# Reshaping an antibody against a Terriglobus DUF465 protein

The target is a DUF465 domain-containing protein from Terriglobus, possibly just one domain of it.

Target sequence: MQKPAKVQDKYYLKSLHEEIALFDRKLAHLAKYEVFASEAERDAAIGKMETKRATLARTAQKLVEDGIEFHPSELPRSLRTQTESTENANIA

Starting antibody Fv: VH: EVQLLESGGGLVQPGGSLRLSCAASGFTLNSNLMAWVRQAPGKGLEWVSLLRAYTGYIYYADSVKGRFTISRDNSKNTLFLQMNRLRVEDTAVYFCVRSTIITPGAFDLWGRGTLVTVSS VL: DIQMTQSPSTLSASVGDRVTMTCRASQTIESALAWYQQKPGKAPKLLIYQASSLQSGIPSRFSGSGSGTEFTLTISSLQPDDVATYYCQQYYLLLTFGLGTKVEIK

Modelled complex:
Amino acid sequence: MQKPAKVQDKYYLKSLHEEIALFDRKLAHLAKYEVFASEAERDAAIGKMETKRATLARTAQKLVEDGIEFHPSELPRSLRTQTESTENANIA
Amino acid sequence: EVQLLESGGGLVQPGGSLRLSCAASGFTLNSNLMAWVRQAPGKGLEWVSLLRAYTGYIYYADSVKGRFTISRDNSKNTLFLQMNRLRVEDTAVYFCVRSTIITPGAFDLWGRGTLVTVSS
Amino acid sequence: DIQMTQSPSTLSASVGDRVTMTCRASQTIESALAWYQQKPGKAPKLLIYQASSLQSGIPSRFSGSGSGTEFTLTISSLQPDDVATYYCQQYYLLLTFGLGTKVEIK
């Protein structure tokens, strides 16, 4: 028994948002606690994680553009627009 | 409307200093990769400085390292480039640029640019 | 640094022609490659990201291909509005721009 395609897409979008939030937390942890031998090694590590997150974000954006709805509380921090203090930028 | 607007360019002698500003509207700077890219008259594009989203890591091109400083003021949603010990070869139009988490490092939004002329 | 070599430096073609230009990286950048269009006196405009993804609002006559070290931008049918200089840019490790390909109409 299969669910209607639009309901499946809502579950999929929610899972994409959750995965993006997980990468947001991993990037914050890497930035705060990881030690690297060089700037190049640090940039490569961050870039690889950002590339993985970008792939998920592009898929999520396409679903939203196709009209799939989501609850605003599901939106990961990296996809939100807000004015922040420096303290907010250090979350994770 | 999503926009970037640079200011602070002008004529300066070698060894002088300038501070460029880039006011962002329609999005928050801290959630985006921000950069300065310059273009000397009749020449191609050259990256100058990079500020990665959320991590806050800062990078400089070798040609400006130690002389230029990128920073931001989140309360004013403004990016800065402090340029010290300016040289003739720093003469260029300076663009403020942004990328989103969807294409980290590909710049989907460019300001109009501000001209910096360094000459005796 | 990763160096980006664009060819040709100048390209002359007629309206309606299929136009192809290339960008070569000095080492693999996987698909972390963007293409920009710049007209005189204007800021560059993003055309293609991730080697082959068309940016929102860009006409479908623009397409990108390639991975690793060799990349191609194609304009399927050149229009007068496409007269510009085209830059590639890698974002695999920091940032590097190519020197550009200037496209002219005969």
């Amino acid at each position: 028994m299969q669910k209607p395609a639009k309901v499946q897409d809502k579950y999929y979008l929610k899972s994409l948002h959750e995965e993006i939030a997980l990468f947001d937390r991993k990037l914050a942890h890497l930035a705060k606690y990881e030690v690297f031998a060089s700037e190049a090694e640090r940039d490569a590590a961050i870039g690889k994680m950002e590339t993985k997150r970008a792939t998920l974000a592009r898929t999520a954006q396409k679903l939203v553009e196709d009209g799939i709805e989501f609850h605003p509380s599901e939106l990961p921090r990296s996809l939100r627009t807000q004015t922040e203090s420096t303290e907010n930028a250090n979350i994770a | 409307e999503v926009q970037l607007l640079e200011s602070g360019g002008g004529l300066v002698q070698p060894g002088g200093s300038l501070r460029l500003s880039c006011a962002a509207s329609g999005f928050t700077l801290n959630s985006n990769l921000m950069a300065w890219v310059r273009q000397a008259p009749g020449k191609g594009l050259e990256w100058v400085s990079l500020l990665r989203a959320y991590t806050g890591y800062i990078y400089y091109a070798d040609s400006v390292k130690g002389r230029f400083t990128i920073s931001r003021d989140n309360s004013k949603n403004t990016l800065f480039l402090q340029m010290n010990r300016l040289r003739v070869e720093d003469t260029a139009v300076y663009f403020c640029v942004r990328s989103t988490i969807i294409t980290p490092g590909a710049f989907d939004l460019w300001g109009r640019g501000t001209l910096v002329t360094v000459s005796s | 640094d990763i160096q980006m070599t664009q060819s040709p430096s100048t390209l002359s073609a007629s309206v309606g022609d299929r136009v192809t230009m290339t960008c070569r990286a000095s080492q693999t950048i996987e698909s972390a490659l963007a293409w920009y269009q710049q007209k005189p006196g204007k800021a560059p405009k993003l055309l293609i990201y991730q080697a082959s993804s068309l940016q929102s609002g860009i006409p479908s006559r623009f397409s990108g291909s390639g991975s690793g070290t060799e990349f191609t931008l194609t304009i399927s049918s050149l229009q007068p509005d496409d007269v510009a200089t085209y830059y590639c840019q890698q974002y695999y490790l920091l940032l590097t721009f190519g020197l550009g390909t200037k496209v002219e109409i005969k």

The site is mostly helical. It mixes hydrophobic residues (L27, A31, I46, A57) with charged ones (E39, R42, D43, E50, R58) and includes R77 to Q82, where a helix gives way to a loop.

All structures and binding outcomes here come from computation, not from laboratory measurement. H: and L: mark the antibody's heavy and light chains, each numbered sequentially, and unprefixed residues belong to the target. Every mutant is compared with the parent sequence, the best design so far.

## 1. L:L93→V

In CDR-L3, L:L93 rests against D43. Would the antibody bind better or worse after L:L93→V?

Prediction: Better. Valine sits against A40, while L:Y92 gains contact with K48 and H:Y59 with R42. The shorter side chain may let its neighbours settle closer. This mutant becomes the parent sequence.

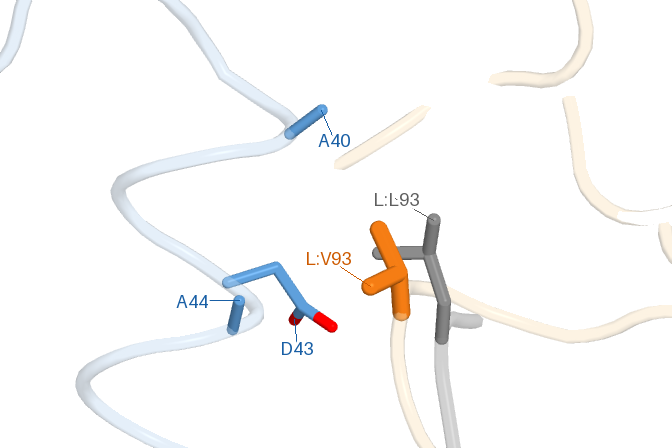
L:L93→V beside A40, D43 and A44, with the old side chain gray, the new one orange and target residues blue. These views use one predicted model apiece and draw its polar contacts as dashes; the discussion ignores those that don't recur across predictions.

## 2. H:I58→D

In CDR-H2, H:I58 only grazes R42. In what direction, if any, would H:I58→D move binding?

Prediction: Sharply downward. The antibody cannot be placed reliably on the target. So faint a contact does not explain this, though the charge may disturb the loop's own packing.

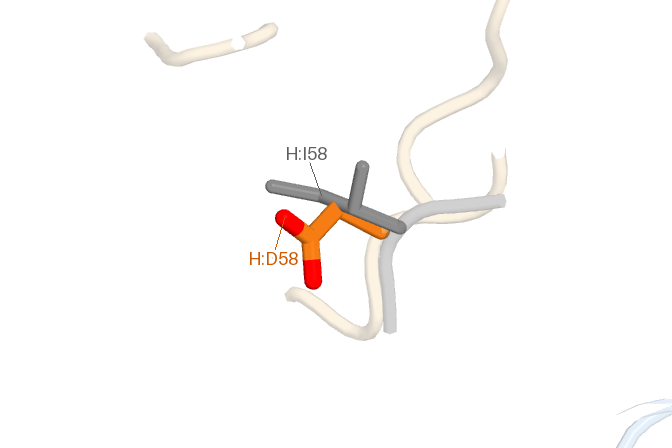
H:I58→D, with no target residue near enough to draw.

## 3. H:P104→F

In CDR-H3, H:P104 lies against E50 and A54. True or false: H:P104→F strengthens binding.

Prediction: False; binding gets much weaker. No dependable complex emerges. Compact, rigid proline probably shapes the loop in a space too tight for phenylalanine.

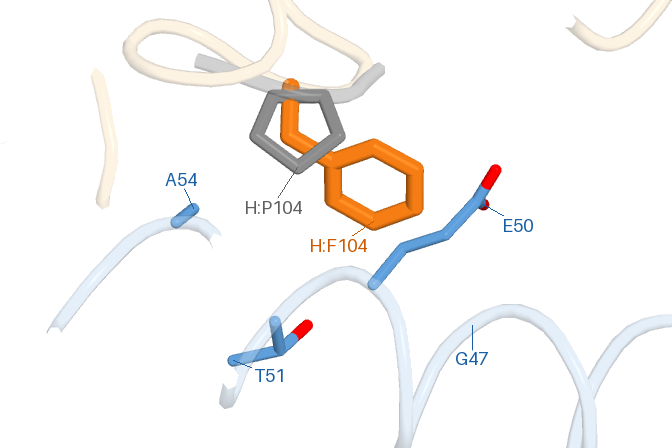
H:P104→F beside G47, E50, T51 and A54.

## 4. H:R52→I

H:R52 forms salt bridges with D43 and E50 and leans on I46. Would binding be better or worse after H:R52→I?

Prediction: Far worse, apparently. The binding position becomes uncertain, likely because isoleucine has neither the charge nor the reach to pair with those acidic residues.

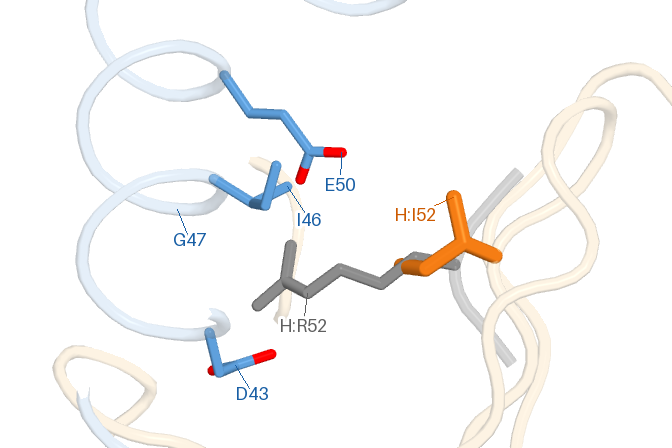
H:R52→I laid onto the parent's pose, near D43, I46 and E50.

## 5. H:G26→S + H:Y59→F

H:G26 has no stable target contact, while H:Y59 touches E39, R42 and D43 and hydrogen-bonds to R42. Which way, if any, would H:G26→S + H:Y59→F move binding?

Prediction: Downward. Serine brushes S85, and phenylalanine keeps E39 and D43 but loses R42. H:Y57 picks up a hydrogen bond to R42, yet the H:K65 salt bridge with E39 disappears. The missing hydroxyl is a plausible cause, although neither change is tested alone.

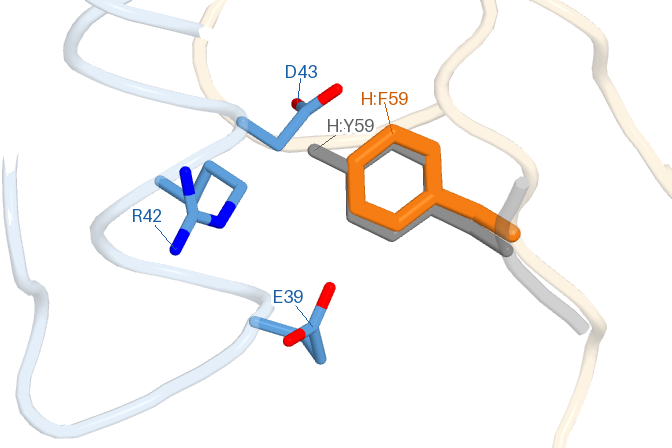
H:Y59→F beside E39, R42 and D43.

## 6. H:T55→W

H:T55 nestles against A31 and I46. True or false: H:T55→W strengthens binding.

Prediction: False; binding weakens greatly. No convincing arrangement is found, suggesting that tryptophan is too bulky for this spot.

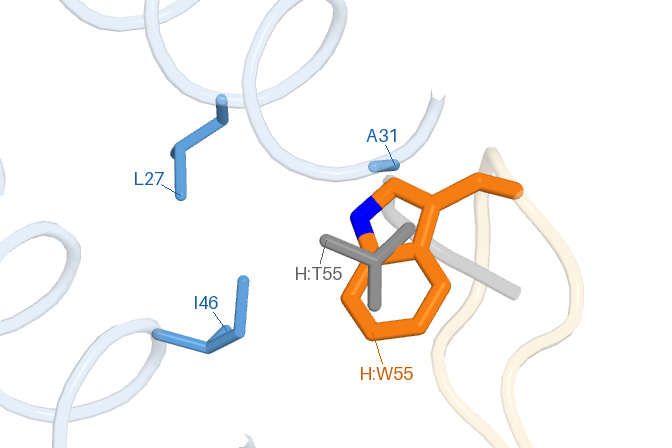
H:T55→W laid onto the parent's pose, near L27, A31 and I46.

## 7. H:Y54→F

In CDR-H2, H:Y54 touches S78 and hydrogen-bonds to its backbone. Would the antibody bind better or worse after H:Y54→F?

Prediction: Better. The ring now meets D24, L27, R53 and S78, and H:S31 also reaches S78. Without a hydroxyl to satisfy, the ring can probably tuck in more fully. This change is carried forward.

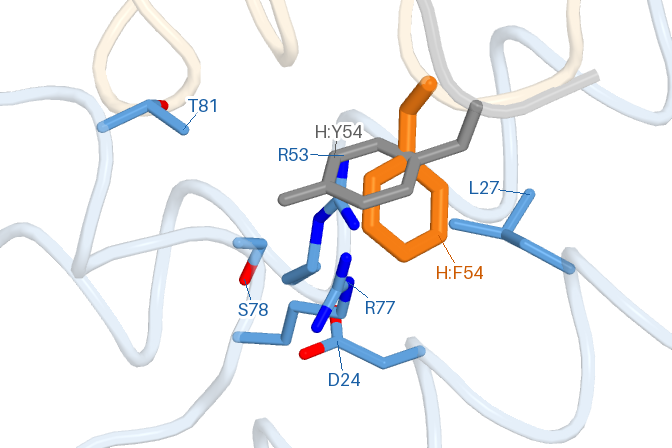
H:Y54→F among D24, L27, R53, R77 and S78.

## 8. H:Y57→L + H:Y59→F

H:Y57 covers A31, R42 and I46, and H:Y59 contacts E39 and D43 while hydrogen-bonding to R42. In what direction, if any, would H:Y57→L + H:Y59→F move binding?

Prediction: Steeply downward. Leucine keeps the same partners, but H:F59 loses R42, H:F54 leaves D24 and L27, and H:S31 leaves S78. Together, the tyrosines may help seat CDR-H2.

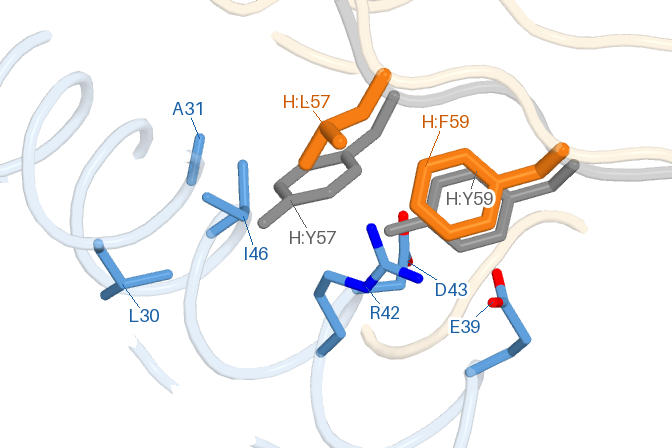
H:Y57→L + H:Y59→F near A31, E39, R42, D43 and I46.

## 9. H:I102→L

In CDR-H3, H:I102 contacts A57, R58 and Q61, and its backbone hydrogen-bonds to R58. True or false: H:I102→L strengthens binding.

Prediction: False; binding is essentially unchanged. Leucine loses Q61, and H:S31 loses S78, but the A57 and R58 interactions survive and seem sufficient. The parent sequence keeps isoleucine.

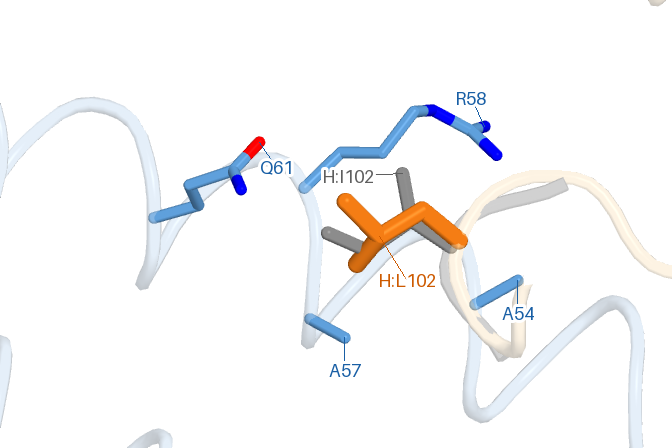
H:I102→L beside A57, R58 and Q61.

## 10. H:I101→Y

H:I101 fits among A57, S78 and L79. Would binding be better or worse after H:I101→Y?

Prediction: Much worse. The mutant has no trustworthy placement, probably because the larger, polar-tipped ring crowds this niche between helices.

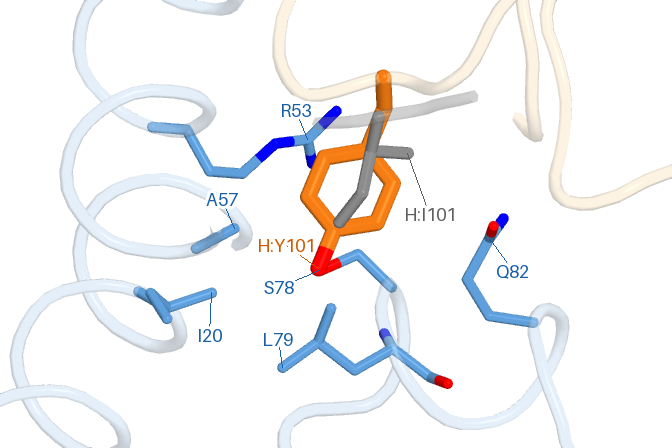
H:I101→Y laid onto the parent's pose, near R53, A57, S78 and L79.

## 11. H:Y59→R

H:Y59 lies across E39, R42 and D43, hydrogen-bonding to R42. Which way, if any, would H:Y59→R move binding?

Prediction: Neither way; it stays about level. Arginine forms salt bridges with E39 and D43, while H:R52 loses its own to D43 and nearby contacts rearrange. Gains and losses appear to cancel, and the change is not kept.

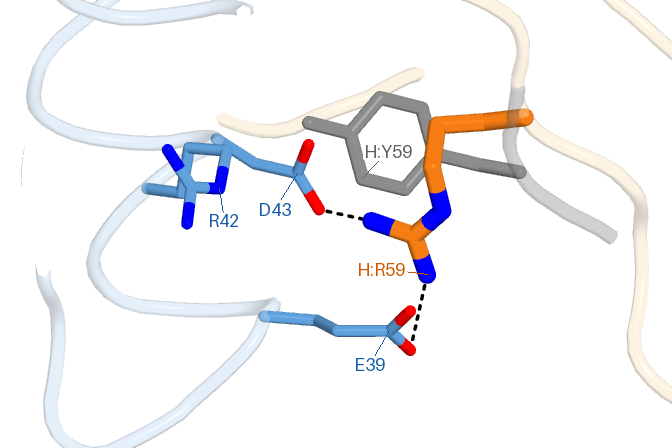
H:Y59→R beside E39, R42 and D43.

## 12. H:S31→D + H:Y57→I

H:S31 in CDR-H1 touches S78, and H:Y57 covers A31, R42 and I46. True or false: H:S31→D + H:Y57→I strengthens binding.

Prediction: False; binding gets weaker. Aspartate meets T81 instead, and both H:I57 and H:T55 lack contact with I46. Uncovering that hydrophobic residue may matter, but either change could be responsible.

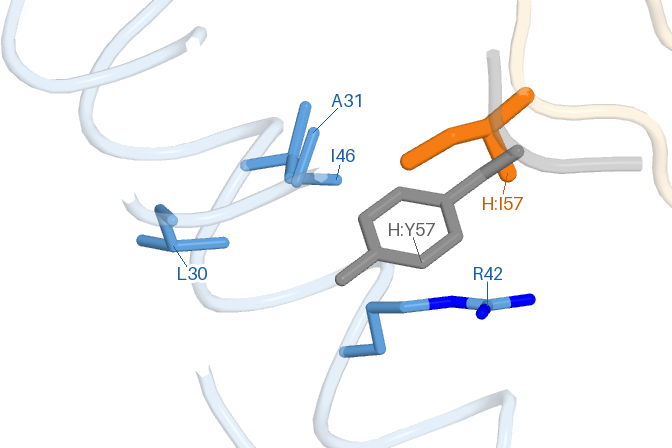
H:Y57→I near L30, A31, R42 and I46.

## 13. H:N32→D + H:A53→K

Neither H:N32 in CDR-H1 nor H:A53 in CDR-H2 consistently touches the target. Would the antibody bind better or worse after H:N32→D + H:A53→K?

Prediction: Better. Lysine reaches Q82, while aspartate has no lasting contact. H:F27 now meets T81, the backbones of H:T28 and Q82 hydrogen-bond, and H:N30 bonds to the R77 backbone. The pair seems to draw CDR-H1 and this stretch together, though their separate roles are unknown. Both join the parent sequence.

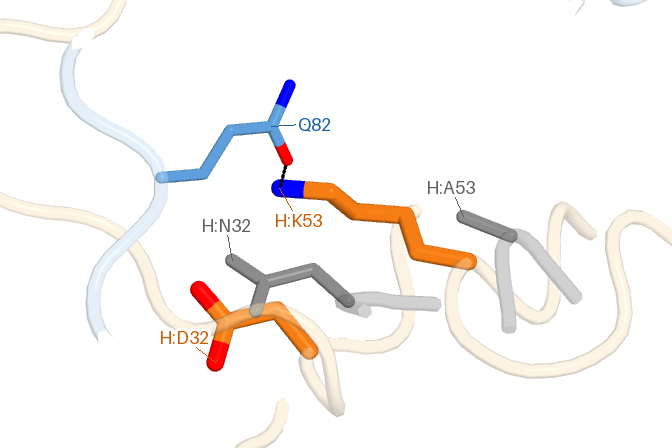
H:N32→D + H:A53→K, shown with Q82.

## 14. H:T28→G + H:S31→T

H:T28 shares a backbone hydrogen bond with Q82, and H:S31 touches S78 and bonds to its backbone. In what direction, if any, would H:T28→G + H:S31→T move binding?

Prediction: Downward. Glycine only skims T81 and Q82, threonine loses S78, and H:N30 loses its backbone bond to R80. H:D32 gains a salt bridge with R53 but nears the like-charged E50. Added flexibility and branching may together unseat CDR-H1.

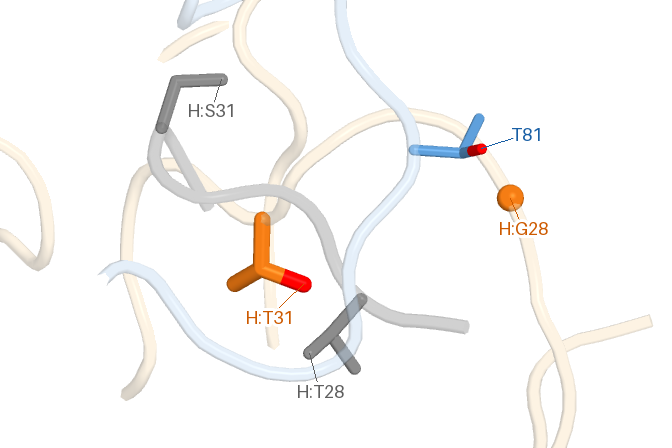
H:T28→G + H:S31→T near T81, with the parent laid onto the new pose.

## 15. H:F54→L

H:F54 presses against D24, L27, R77 and S78. True or false: H:F54→L strengthens binding.

Prediction: False; binding falls sharply. Leucine keeps only D24 and L27, the antibody shifts, and CDR-H1 loses contacts with R77, T81 and Q82. An aromatic ring seems necessary to span this part of the site.

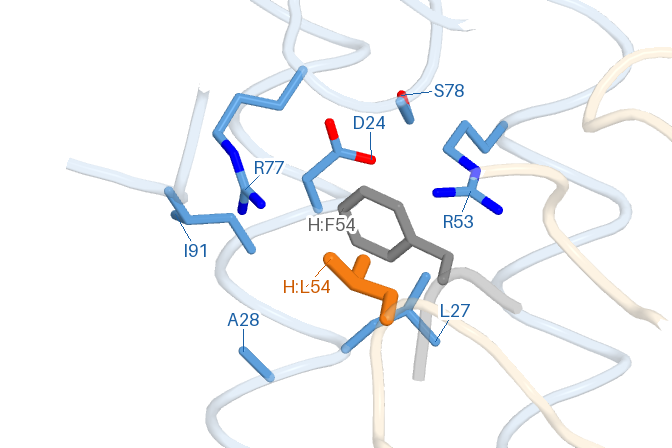
H:F54→L among D24, L27, R77 and S78.

## 16. H:N30→Y + H:S31→I

H:N30 hydrogen-bonds to the backbone at R77 and R80, as H:S31 does at S78. Would binding be better or worse after H:N30→Y + H:S31→I?

Prediction: Worse, apparently. Tyrosine just brushes R77 and T81, isoleucine finds no stable partner, and contacts with Q82, A57 and K48 drop away elsewhere. Larger side chains probably prevent the close approach that those hydrogen bonds require.

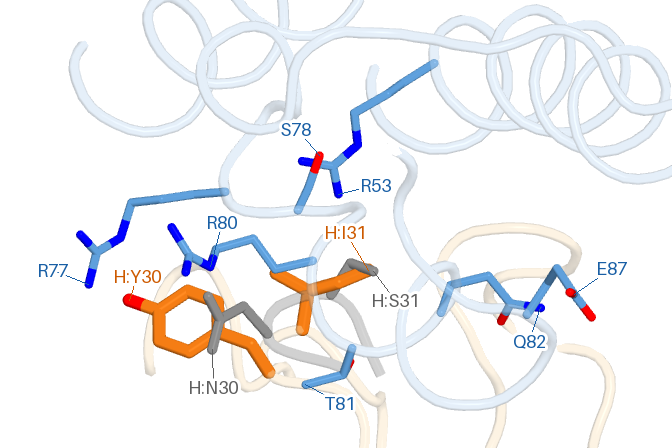
H:N30→Y + H:S31→I near R77, S78, R80 and T81.

## 17. H:S31→G

H:S31 sits against S78 and hydrogen-bonds to its backbone. Which way, if any, would H:S31→G move binding?

Prediction: No direction; it stays put. Glycine bonds to S78 backbone to backbone, and H:N30 adds contacts with S78 and R80, while H:T28 loses its bond to Q82. Small size may count for more here than the hydroxyl. The parent sequence keeps serine.

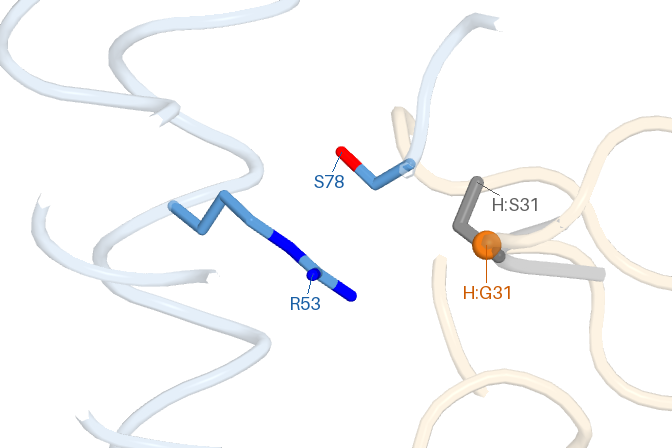
H:S31→G beside R53 and S78.

## 18. H:S31→D + H:I102→G

H:S31 holds S78, and H:I102 lies against A57, R58 and Q61. True or false: H:S31→D + H:I102→G strengthens binding.

Prediction: False; binding gets weaker. Aspartate has no regular partner, and glycine retains only the backbone hydrogen bond to R58. Either loss could account for the decline.

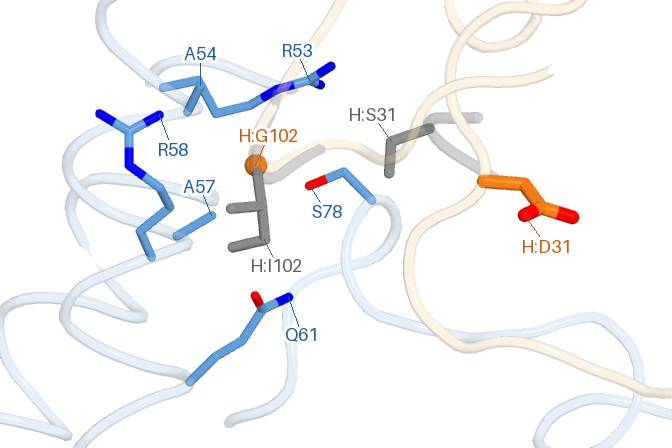
H:S31→D + H:I102→G near A57, R58, Q61 and S78.

## What does this target want from a binder?

The best design carries L:L93→V + H:Y54→F + H:N32→D + H:A53→K. Its interface is modelled with confidence, and its predicted binding is far better than that of the starting antibody.

Final sequence: VH: EVQLLESGGGLVQPGGSLRLSCAASGFTLNSDLMAWVRQAPGKGLEWVSLLRKFTGYIYYADSVKGRFTISRDNSKNTLFLQMNRLRVEDTAVYFCVRSTIITPGAFDLWGRGTLVTVSS VL: DIQMTQSPSTLSASVGDRVTMTCRASQTIESALAWYQQKPGKAPKLLIYQASSLQSGIPSRFSGSGSGTEFTLTISSLQPDDVATYYCQQYYVLLTFGLGTKVEIK

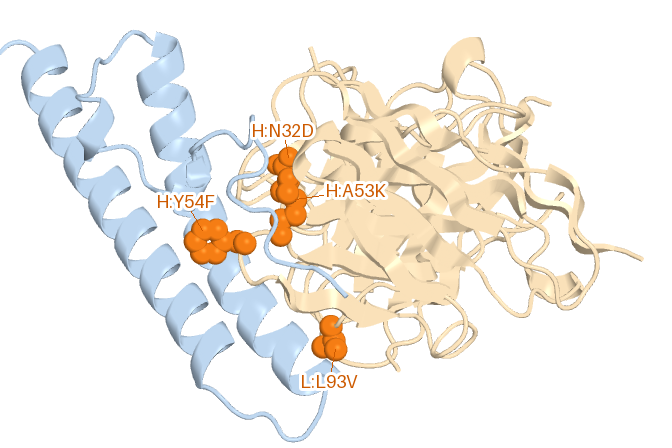
The final complex, with the target pale blue, the antibody pale orange and changed side chains as orange spheres.

The predictions favor an interface centred on CDR-H2. It uses a positive H:R52 between D43 and E50, an aromatic ring without a hydroxyl at H:F54, and a small side chain at H:T55. Tyrosines at H:Y57 and H:Y59 look worth keeping, although the evidence comes from paired changes and arginine can stand in for the latter.

In CDR-H3, they favor aliphatic side chains at H:I101 and H:I102 against the helix around A57, with proline at H:P104. CDR-H1 does best lying close to the backbone from R77 to Q82, with serine or glycine at heavy position 31 and the H:D32 and H:K53 pair present. In the light chain, the shorter L:V93 is preferred to leucine.

The predictions argue against large rings at H:T55, H:I101 or H:P104, against losing the charge of H:R52 or the ring of H:F54, and against aspartate at H:I58, even though that position hardly meets the target.